Interviewer: What is the target, and where does the binder sit?

Designer: It is a DUF4258 domain-containing protein from Rhodanobacteraceae. The site spans a long loop, a helix and a loop between strands. Structures and outcomes here are computed, not measured.

Interviewer: The target sequence is: MTNIVSLNTRMGLPRTLTADELVVLVRELMEQGGRMVAREHAYVRMEERDISMRQVRHVLLRGEVTRGPEWSEYQNWAFTMQADSAGQLISVGGAIDVDLMGQTVIVITVY

The starting 85-residue minibinder is: QYLNPLFGLIARRIGGPVSLEDLDDYEAILEQAMALAERIIADPSYSEGDKKLAAQNYSDAKKLLKKVRAKKKKVEKEDKKKKKQ

Co-folded model of the target and the binder:
Amino acid sequence: MTNIVSLNTRMGLPRTLTADELVVLVRELMEQGGRMVAREHAYVRMEERDISMRQVRHVLLRGEVTRGPEWSEYQNWAFTMQADSAGQLISVGGAIDVDLMGQTVIVITVY
Amino acid sequence: QYLNPLFGLIARRIGGPVSLEDLDDYEAILEQAMALAERIIADPSYSEGDKKLAAQNYSDAKKLLKKVRAKKKKVEKEDKKKKKQ
């Protein structure tokens, strides 16, 4: 049990977030060396569709918000972004997880 | 610029119209961030790199907290002025 001194680096978040604010946050993360972590389901979908991680990054950097952002049951900002890449229309369903020790874009699915 | 994108968001919001309720929320968020950073720095189980990152976030949160508190005083002053008119 390692959590007596510092267990949870997760911070409280404002519940409201606009699509424009989301785009800025995602861009800051992707351009300033933030982390991107894909869930197993996202990797499976990427292989099925022959979609590379570079294409996913492109959607996050250049795409438009097509759903959300919405406050999720996991207490983060869930969204969908979409862009054309390599002749495909690619949608990325993700969330922004912000804590004190790191900022992460979570890729939940790709379609 | 801030390492934590949430601090960047707060900084942008307080640069324009903002409610006292929202400012109270931002103050609480930044105080929590500073407390978490202190716990990480004091915890021997965290790496030197983690402690350096926590120290930077502490410094950033403290700086932004001063700005939030200054904005809060300004908005309170404006509200009192409106009530006297």

Is predicted binding preserved, improved or reduced by Tyr26His?

Designer: Preserved, so the starting design remains our working design. In the binder's second helix, tyrosine only grazes target Pro14, and histidine makes no lasting contact. There seems little to lose.

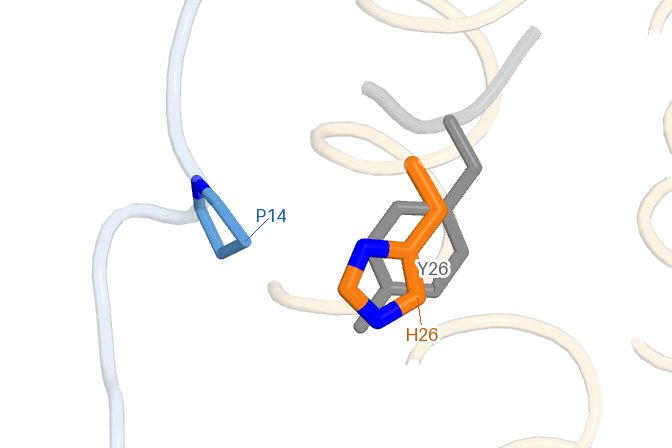
Tyr26His beside target Pro14, with the old side chain gray, the new one orange and target residues blue. Only one of the repeated predictions is pictured each time, with dashes for its possible hydrogen bonds; a bond that most other predictions lack is treated as absent in the text.

Interviewer: Which way, if any, does Asp25Glu move predicted binding?

Designer: Upward, and we keep it. Aspartate, in the second helix, has no stable contact. Glutamate lies against target Pro14 and hydrogen-bonds to the backbone of target Arg15. Its extra carbon probably supplies the reach.

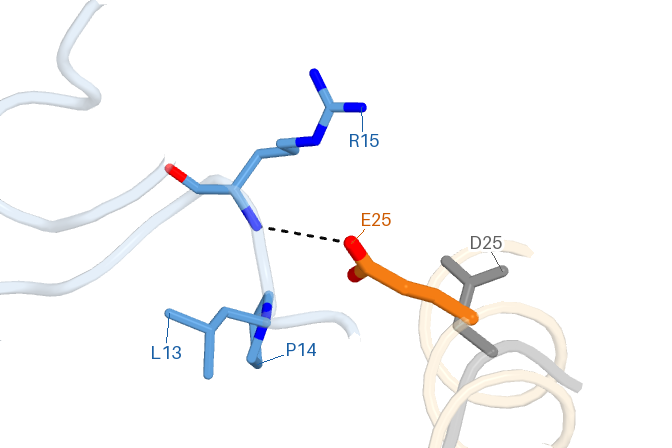
Asp25Glu with target Leu13, Pro14 and Arg15.

Interviewer: Would you class Leu9Glu as enhancing, reducing or neutral for predicted affinity?

Designer: Sharply reducing. This first-helix leucine rests on target Leu17 and Glu21, and with glutamate no reliable pose emerges. A negative charge likely suits neither the hydrophobic neighbor nor the acidic one.

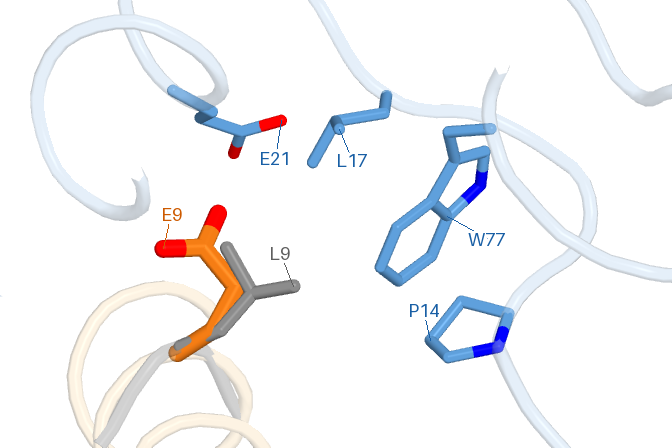
Leu9Glu, overlaid on the earlier pose, with target Pro14, Leu17, Glu21 and Trp77.

Interviewer: Say we put in Tyr26Thr. Gain, loss or no real change?

Designer: No real change is predicted, and we don't adopt it. Threonine gives up the faint touch on target Pro14, again suggesting that this ring is dispensable.

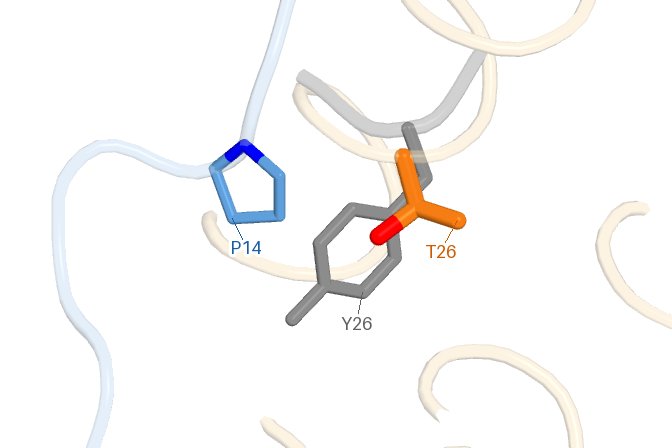
Tyr26Thr near target Pro14.

Interviewer: Is the modelled effect of Leu9Pro + Ile40Leu positive, negative or null?

Designer: Strongly negative, with no trustworthy pose. Leucine 9 lay against target Leu17 and Glu21, while the second helix's Ile40 only brushed target Thr9, Leu100 and Met101. Proline may disrupt the first helix, but this round cannot separate the swaps.

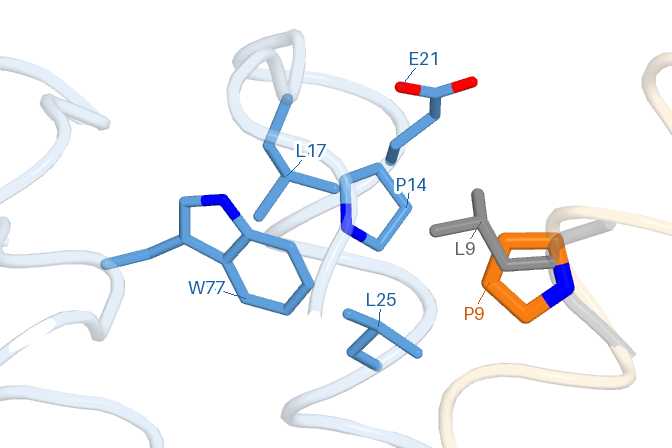
Leu9Pro, overlaid on the earlier pose, with target Leu17, Glu21 and Leu25.

Interviewer: Does Leu36Asn improve predicted binding over the working design?

Designer: No, it is on a par, so leucine stays. This second-helix position trades packing on target Thr9 and Leu100 for a hydrogen bond to that leucine's backbone. The polar contact may compensate, though contacts also change elsewhere.

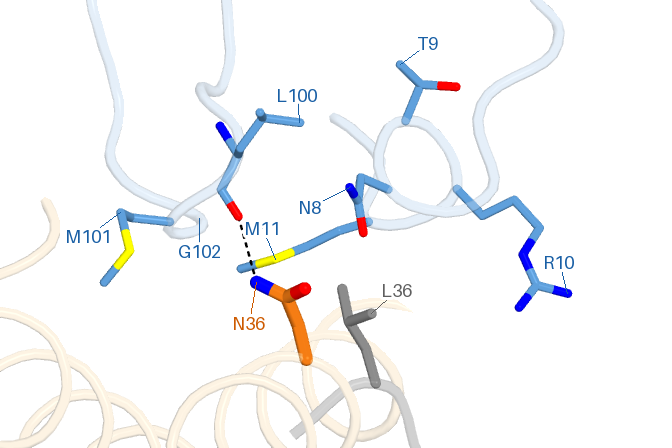
Leu36Asn with target Thr9, Met11 and Leu100.

Interviewer: Does Arg13Leu preserve, improve or reduce predicted binding?

Designer: It reduces it greatly, leaving the pose uncertain. From the first helix, arginine forms a salt bridge with target Glu21 and hydrogen-bonds to the backbone of target Thr16. Leucine's side chain can do neither, which probably explains the loss.

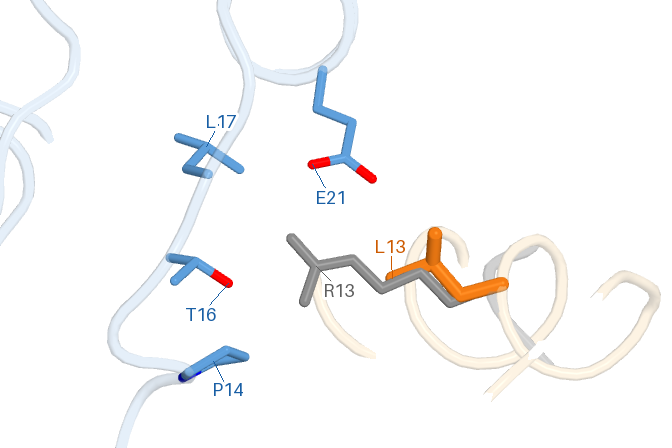
Arg13Leu, overlaid on the earlier pose, with target Thr16, Leu17 and Glu21.

Interviewer: Where does Pro5Ala + Lys66Ala take predicted binding?

Designer: Far upward, and both swaps join the working design. In the first helix, proline leaned on target Gln103, whereas alanine meets target Leu29. Binder Asn4 leaves the backbone of target Asp99 to hydrogen-bond with target Thr104 and the Gly102 backbone. The backbone of binder Leu6 also bonds to that threonine.

Removing proline's ring may let this segment settle against the strand. Position 66, in the third helix, has no steady contact either way, but neither swap appears alone, so the credit belongs to the pair.

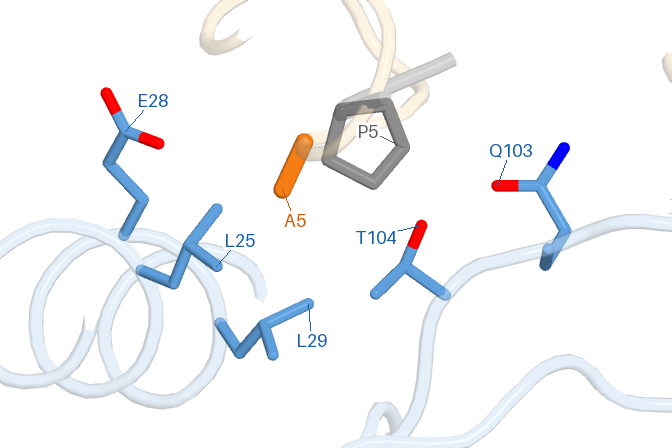
Pro5Ala with target Leu29, Gln103 and Thr104.

Interviewer: How would you classify Leu6Phe + Arg13Tyr?

Designer: As strongly affinity-reducing in the prediction, without a dependable pose. Binder Leu6 nestled against target Met11, Leu13 and Pro14, where a ring may be too bulky. Tyrosine also cannot replace arginine's salt bridge to target Glu21. Either could be responsible.

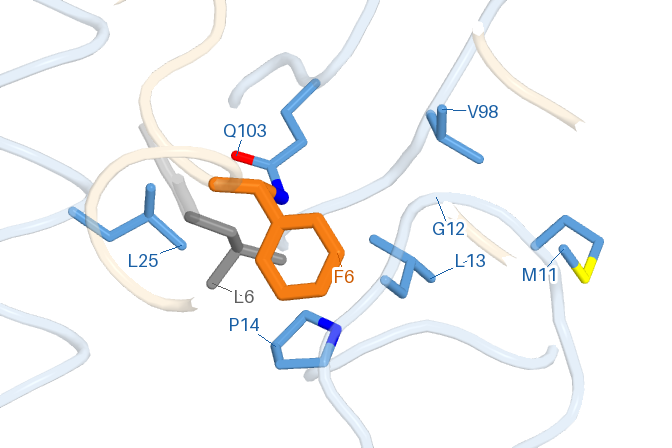
Leu6Phe with target Met11, Leu13 and Pro14.

Interviewer: Suppose we build in Ala33Asp + Asn57Asp. Gain or loss, if either?

Designer: A large predicted loss, with no convincing placement. The second helix's alanine touched target Met11, and the third helix's asparagine hydrogen-bonded to target Gln103. Charge beside methionine may be costly, as may losing asparagine's hydrogen-bond donor.

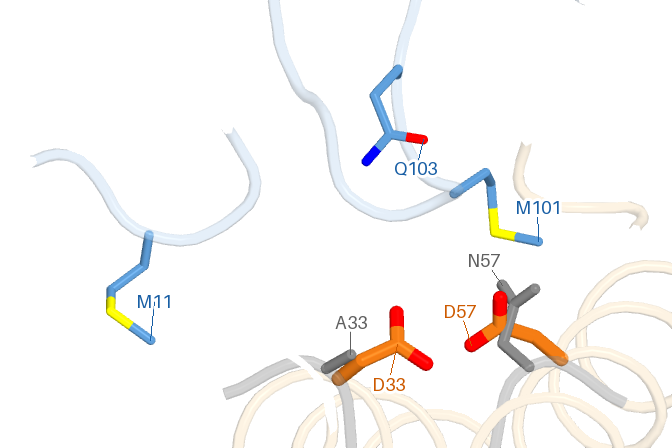
Ala33Asp + Asn57Asp with target Met11, Met101 and Gln103.

Interviewer: What sign does the predicted effect of Leu6Thr + Phe7Tyr have?

Designer: Negative, by a wide margin. In the first helix, threonine keeps target Met11 and Leu13 but loses Pro14 and the backbone bond to target Thr104. Tyrosine touches target Met11 as phenylalanine did. Threonine may underfill the hydrophobic patch, though tyrosine could contribute.

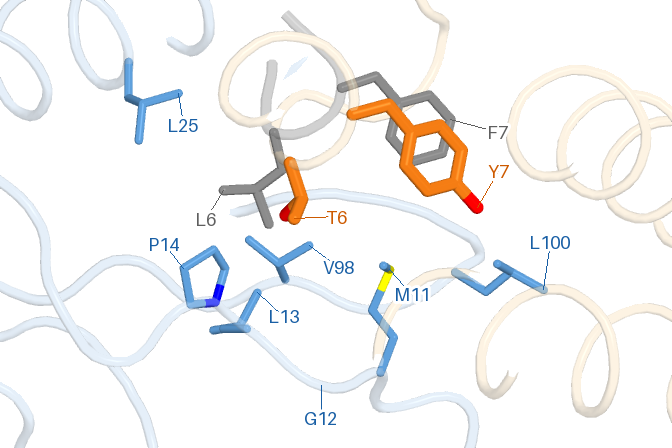
Leu6Thr + Phe7Tyr with target Met11, Leu13 and Pro14.

Interviewer: Does Ile29Leu beat the working design?

Designer: No, predicted binding declines steeply. This second-helix isoleucine covers target Met11, Gly12 and Pro14, while leucine retains only the glycine. The binder shifts, and its Asn4 loses target Gly102 and Thr104. Branching apparently matters, even between side chains of equal size.

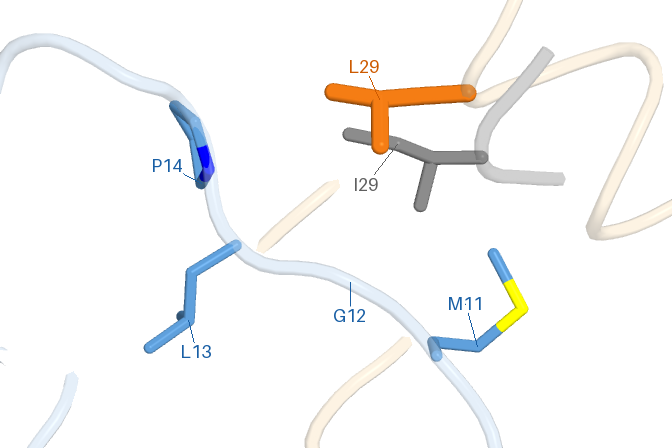
Ile29Leu with target Met11, Gly12 and Pro14.

Interviewer: Is predicted binding maintained, raised or lowered by Leu36Ile + Leu53Gly?

Designer: Lowered. Isoleucine packs against target Thr9 and Leu100, where leucine now made only glancing contacts. Glycine, in the third helix, gives up leucine's contact with target Gln103, and the bonds to target Thr104 disappear. Glycine might also loosen its helix, but the swaps aren't separated.

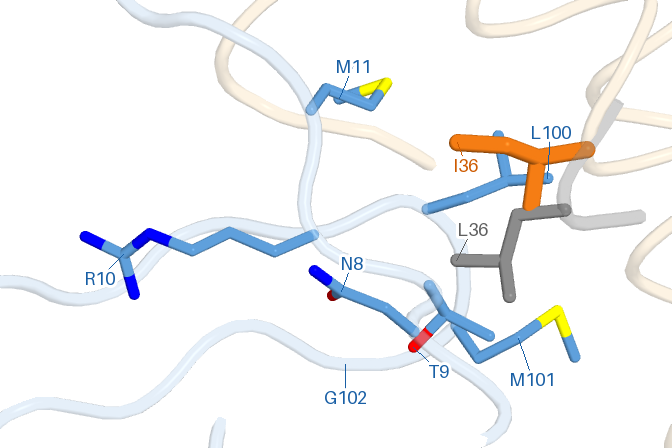
Leu36Ile with target Thr9, Leu100 and Met101.

Interviewer: In what direction, if any, does Leu3Phe push predicted binding?

Designer: Far downward. In the binder's opening loop, leucine's backbone hydrogen-bonds to target Gln32, while phenylalanine merely skims target Gln103. The pose moves, and binder Asn4 loses target Gly102 and Thr104. Perhaps the ring cannot fit the earlier arrangement.

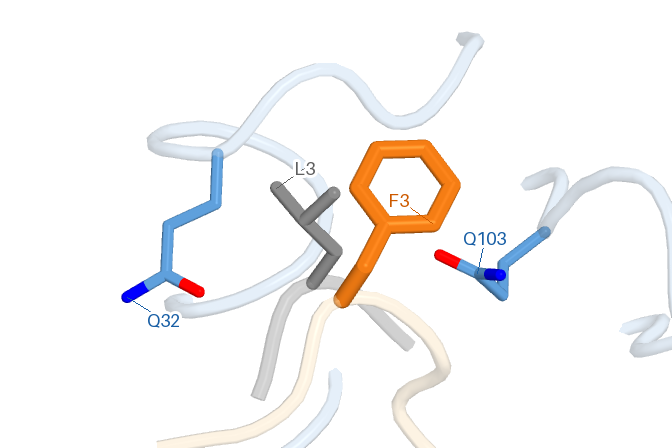
Leu3Phe with target Gln32 and Gln103.

Interviewer: Is Ala5Ser + Ile40Val enhancing, reducing or neutral?

Designer: Reducing, by the prediction. Serine exchanges alanine's contact with target Leu29 for hydrogen bonds to target Glu28 and Gln32. The shorter valine hardly reaches target Met101, which isoleucine now packed against, and binder Glu25 loses a salt bridge to target Arg15. The new bonds seemingly don't repay those losses.

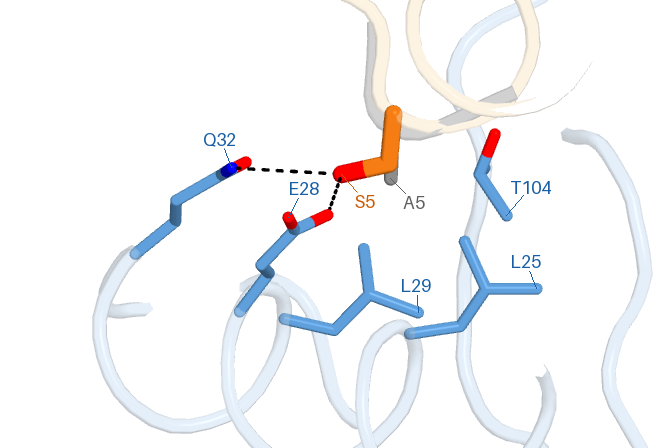
Ala5Ser with target Glu28, Leu29 and Gln32.

Interviewer: Say we introduce Glu21Leu + Asn57His. Gain, loss or neither?

Designer: A predicted loss. The second helix's glutamate barely met target Arg15, and leucine has no steady partner. Histidine abandons asparagine's bond to target Gln103 to pack on target Leu100 and bond to its backbone. The bonds to target Thr104 vanish too, which may be the cost.

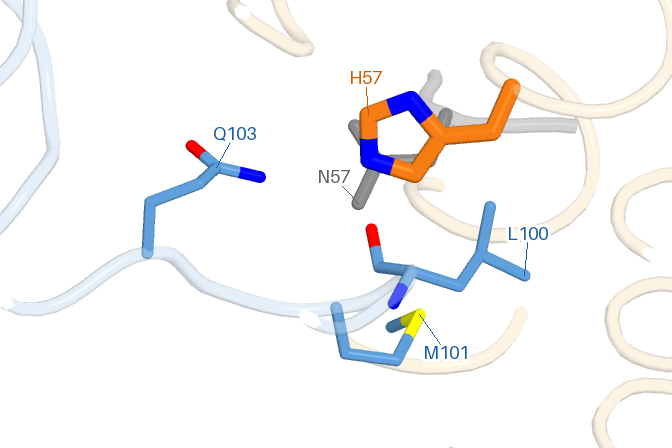
Asn57His with target Leu100, Met101 and Gln103.

Interviewer: Is the expected effect of Leu9Ile + Glu25Asp positive, negative or null?

Designer: Very negative. Isoleucine keeps leucine's current partners, target Glu21 and Leu25. Aspartate retains the salt bridge to target Arg15 but loses its backbone and target Pro14, and the binder shifts. That fits glutamate's reach mattering, although isoleucine may share the blame.

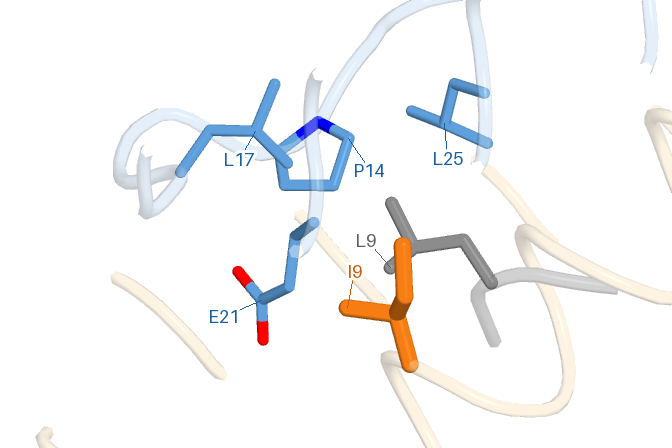
Leu9Ile with target Leu17, Glu21 and Leu25.

Interviewer: Is Ala33Met an improvement on the working design?

Designer: No, predicted binding falls heavily. Methionine keeps alanine's contact with target Met11 and adds target Leu100, but the bonds to target Gly102 and Thr104 are lost. It may draw the binder into a less favorable arrangement.

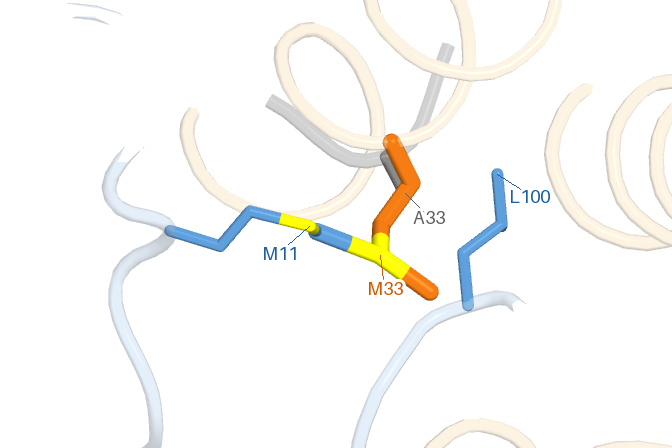
Ala33Met with target Met11 and Leu100.

Interviewer: And is predicted binding preserved, improved or reduced with Ala33Leu?

Designer: Preserved, so alanine stays. Leucine meets target Gly102 instead of Met11. Binder Ile29 loses some packing and binder Leu6 its backbone bond, while the opening loop gains bonds to target Gln32 and Gln103. Size alone therefore cannot explain methionine's result, and the contacts don't fully settle the difference.

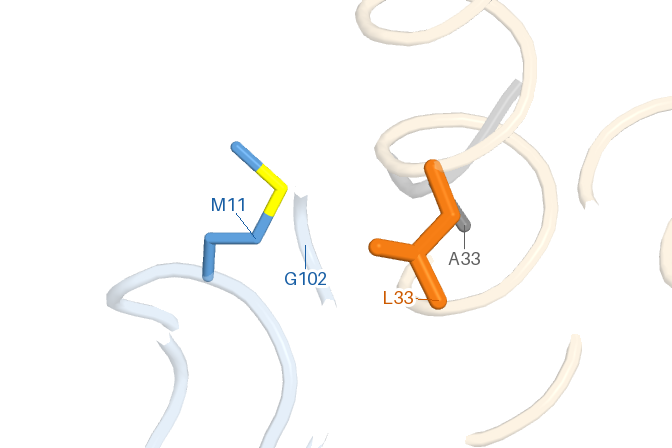
Ala33Leu with target Met11 and Gly102.

Interviewer: Which design comes out best overall?

Designer: The one carrying Pro5Ala + Asp25Glu + Lys66Ala, with a confidently modelled interface and far better predicted binding than the start.

Its sequence is: QYLNALFGLIARRIGGPVSLEDLDEYEAILEQAMALAERIIADPSYSEGDKKLAAQNYSDAKKLLAKVRAKKKKVEKEDKKKKKQ

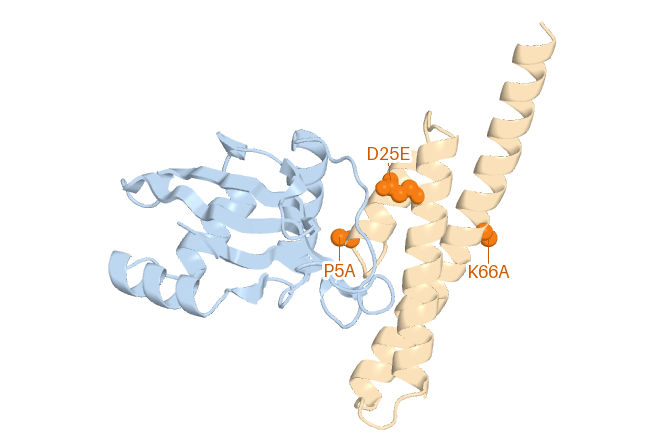
The final complex, with the target pale blue, the binder pale orange and the changed side chains as orange spheres.

Interviewer: What does this target want from a binder?

Designer: The predictions favor hydrophobic side chains of the right shape around target Met11 to Pro14, supplied by binder Leu6, Phe7 and Ile29, with binder Leu9 against the target's helix. They favor long charged side chains nearby: binder Arg13 for target Glu21, and binder Glu25 for target Arg15.

They also favor binder Asn4 bonding to target Gly102 and Thr104, an arrangement seen with alanine at binder positions 5 and 66 and lost in many weaker variants. Binder positions 26 and 36 look more forgiving. The swaps to avoid put an acid at 9, leucine at 13 or 29, phenylalanine at 3, or methionine at 33.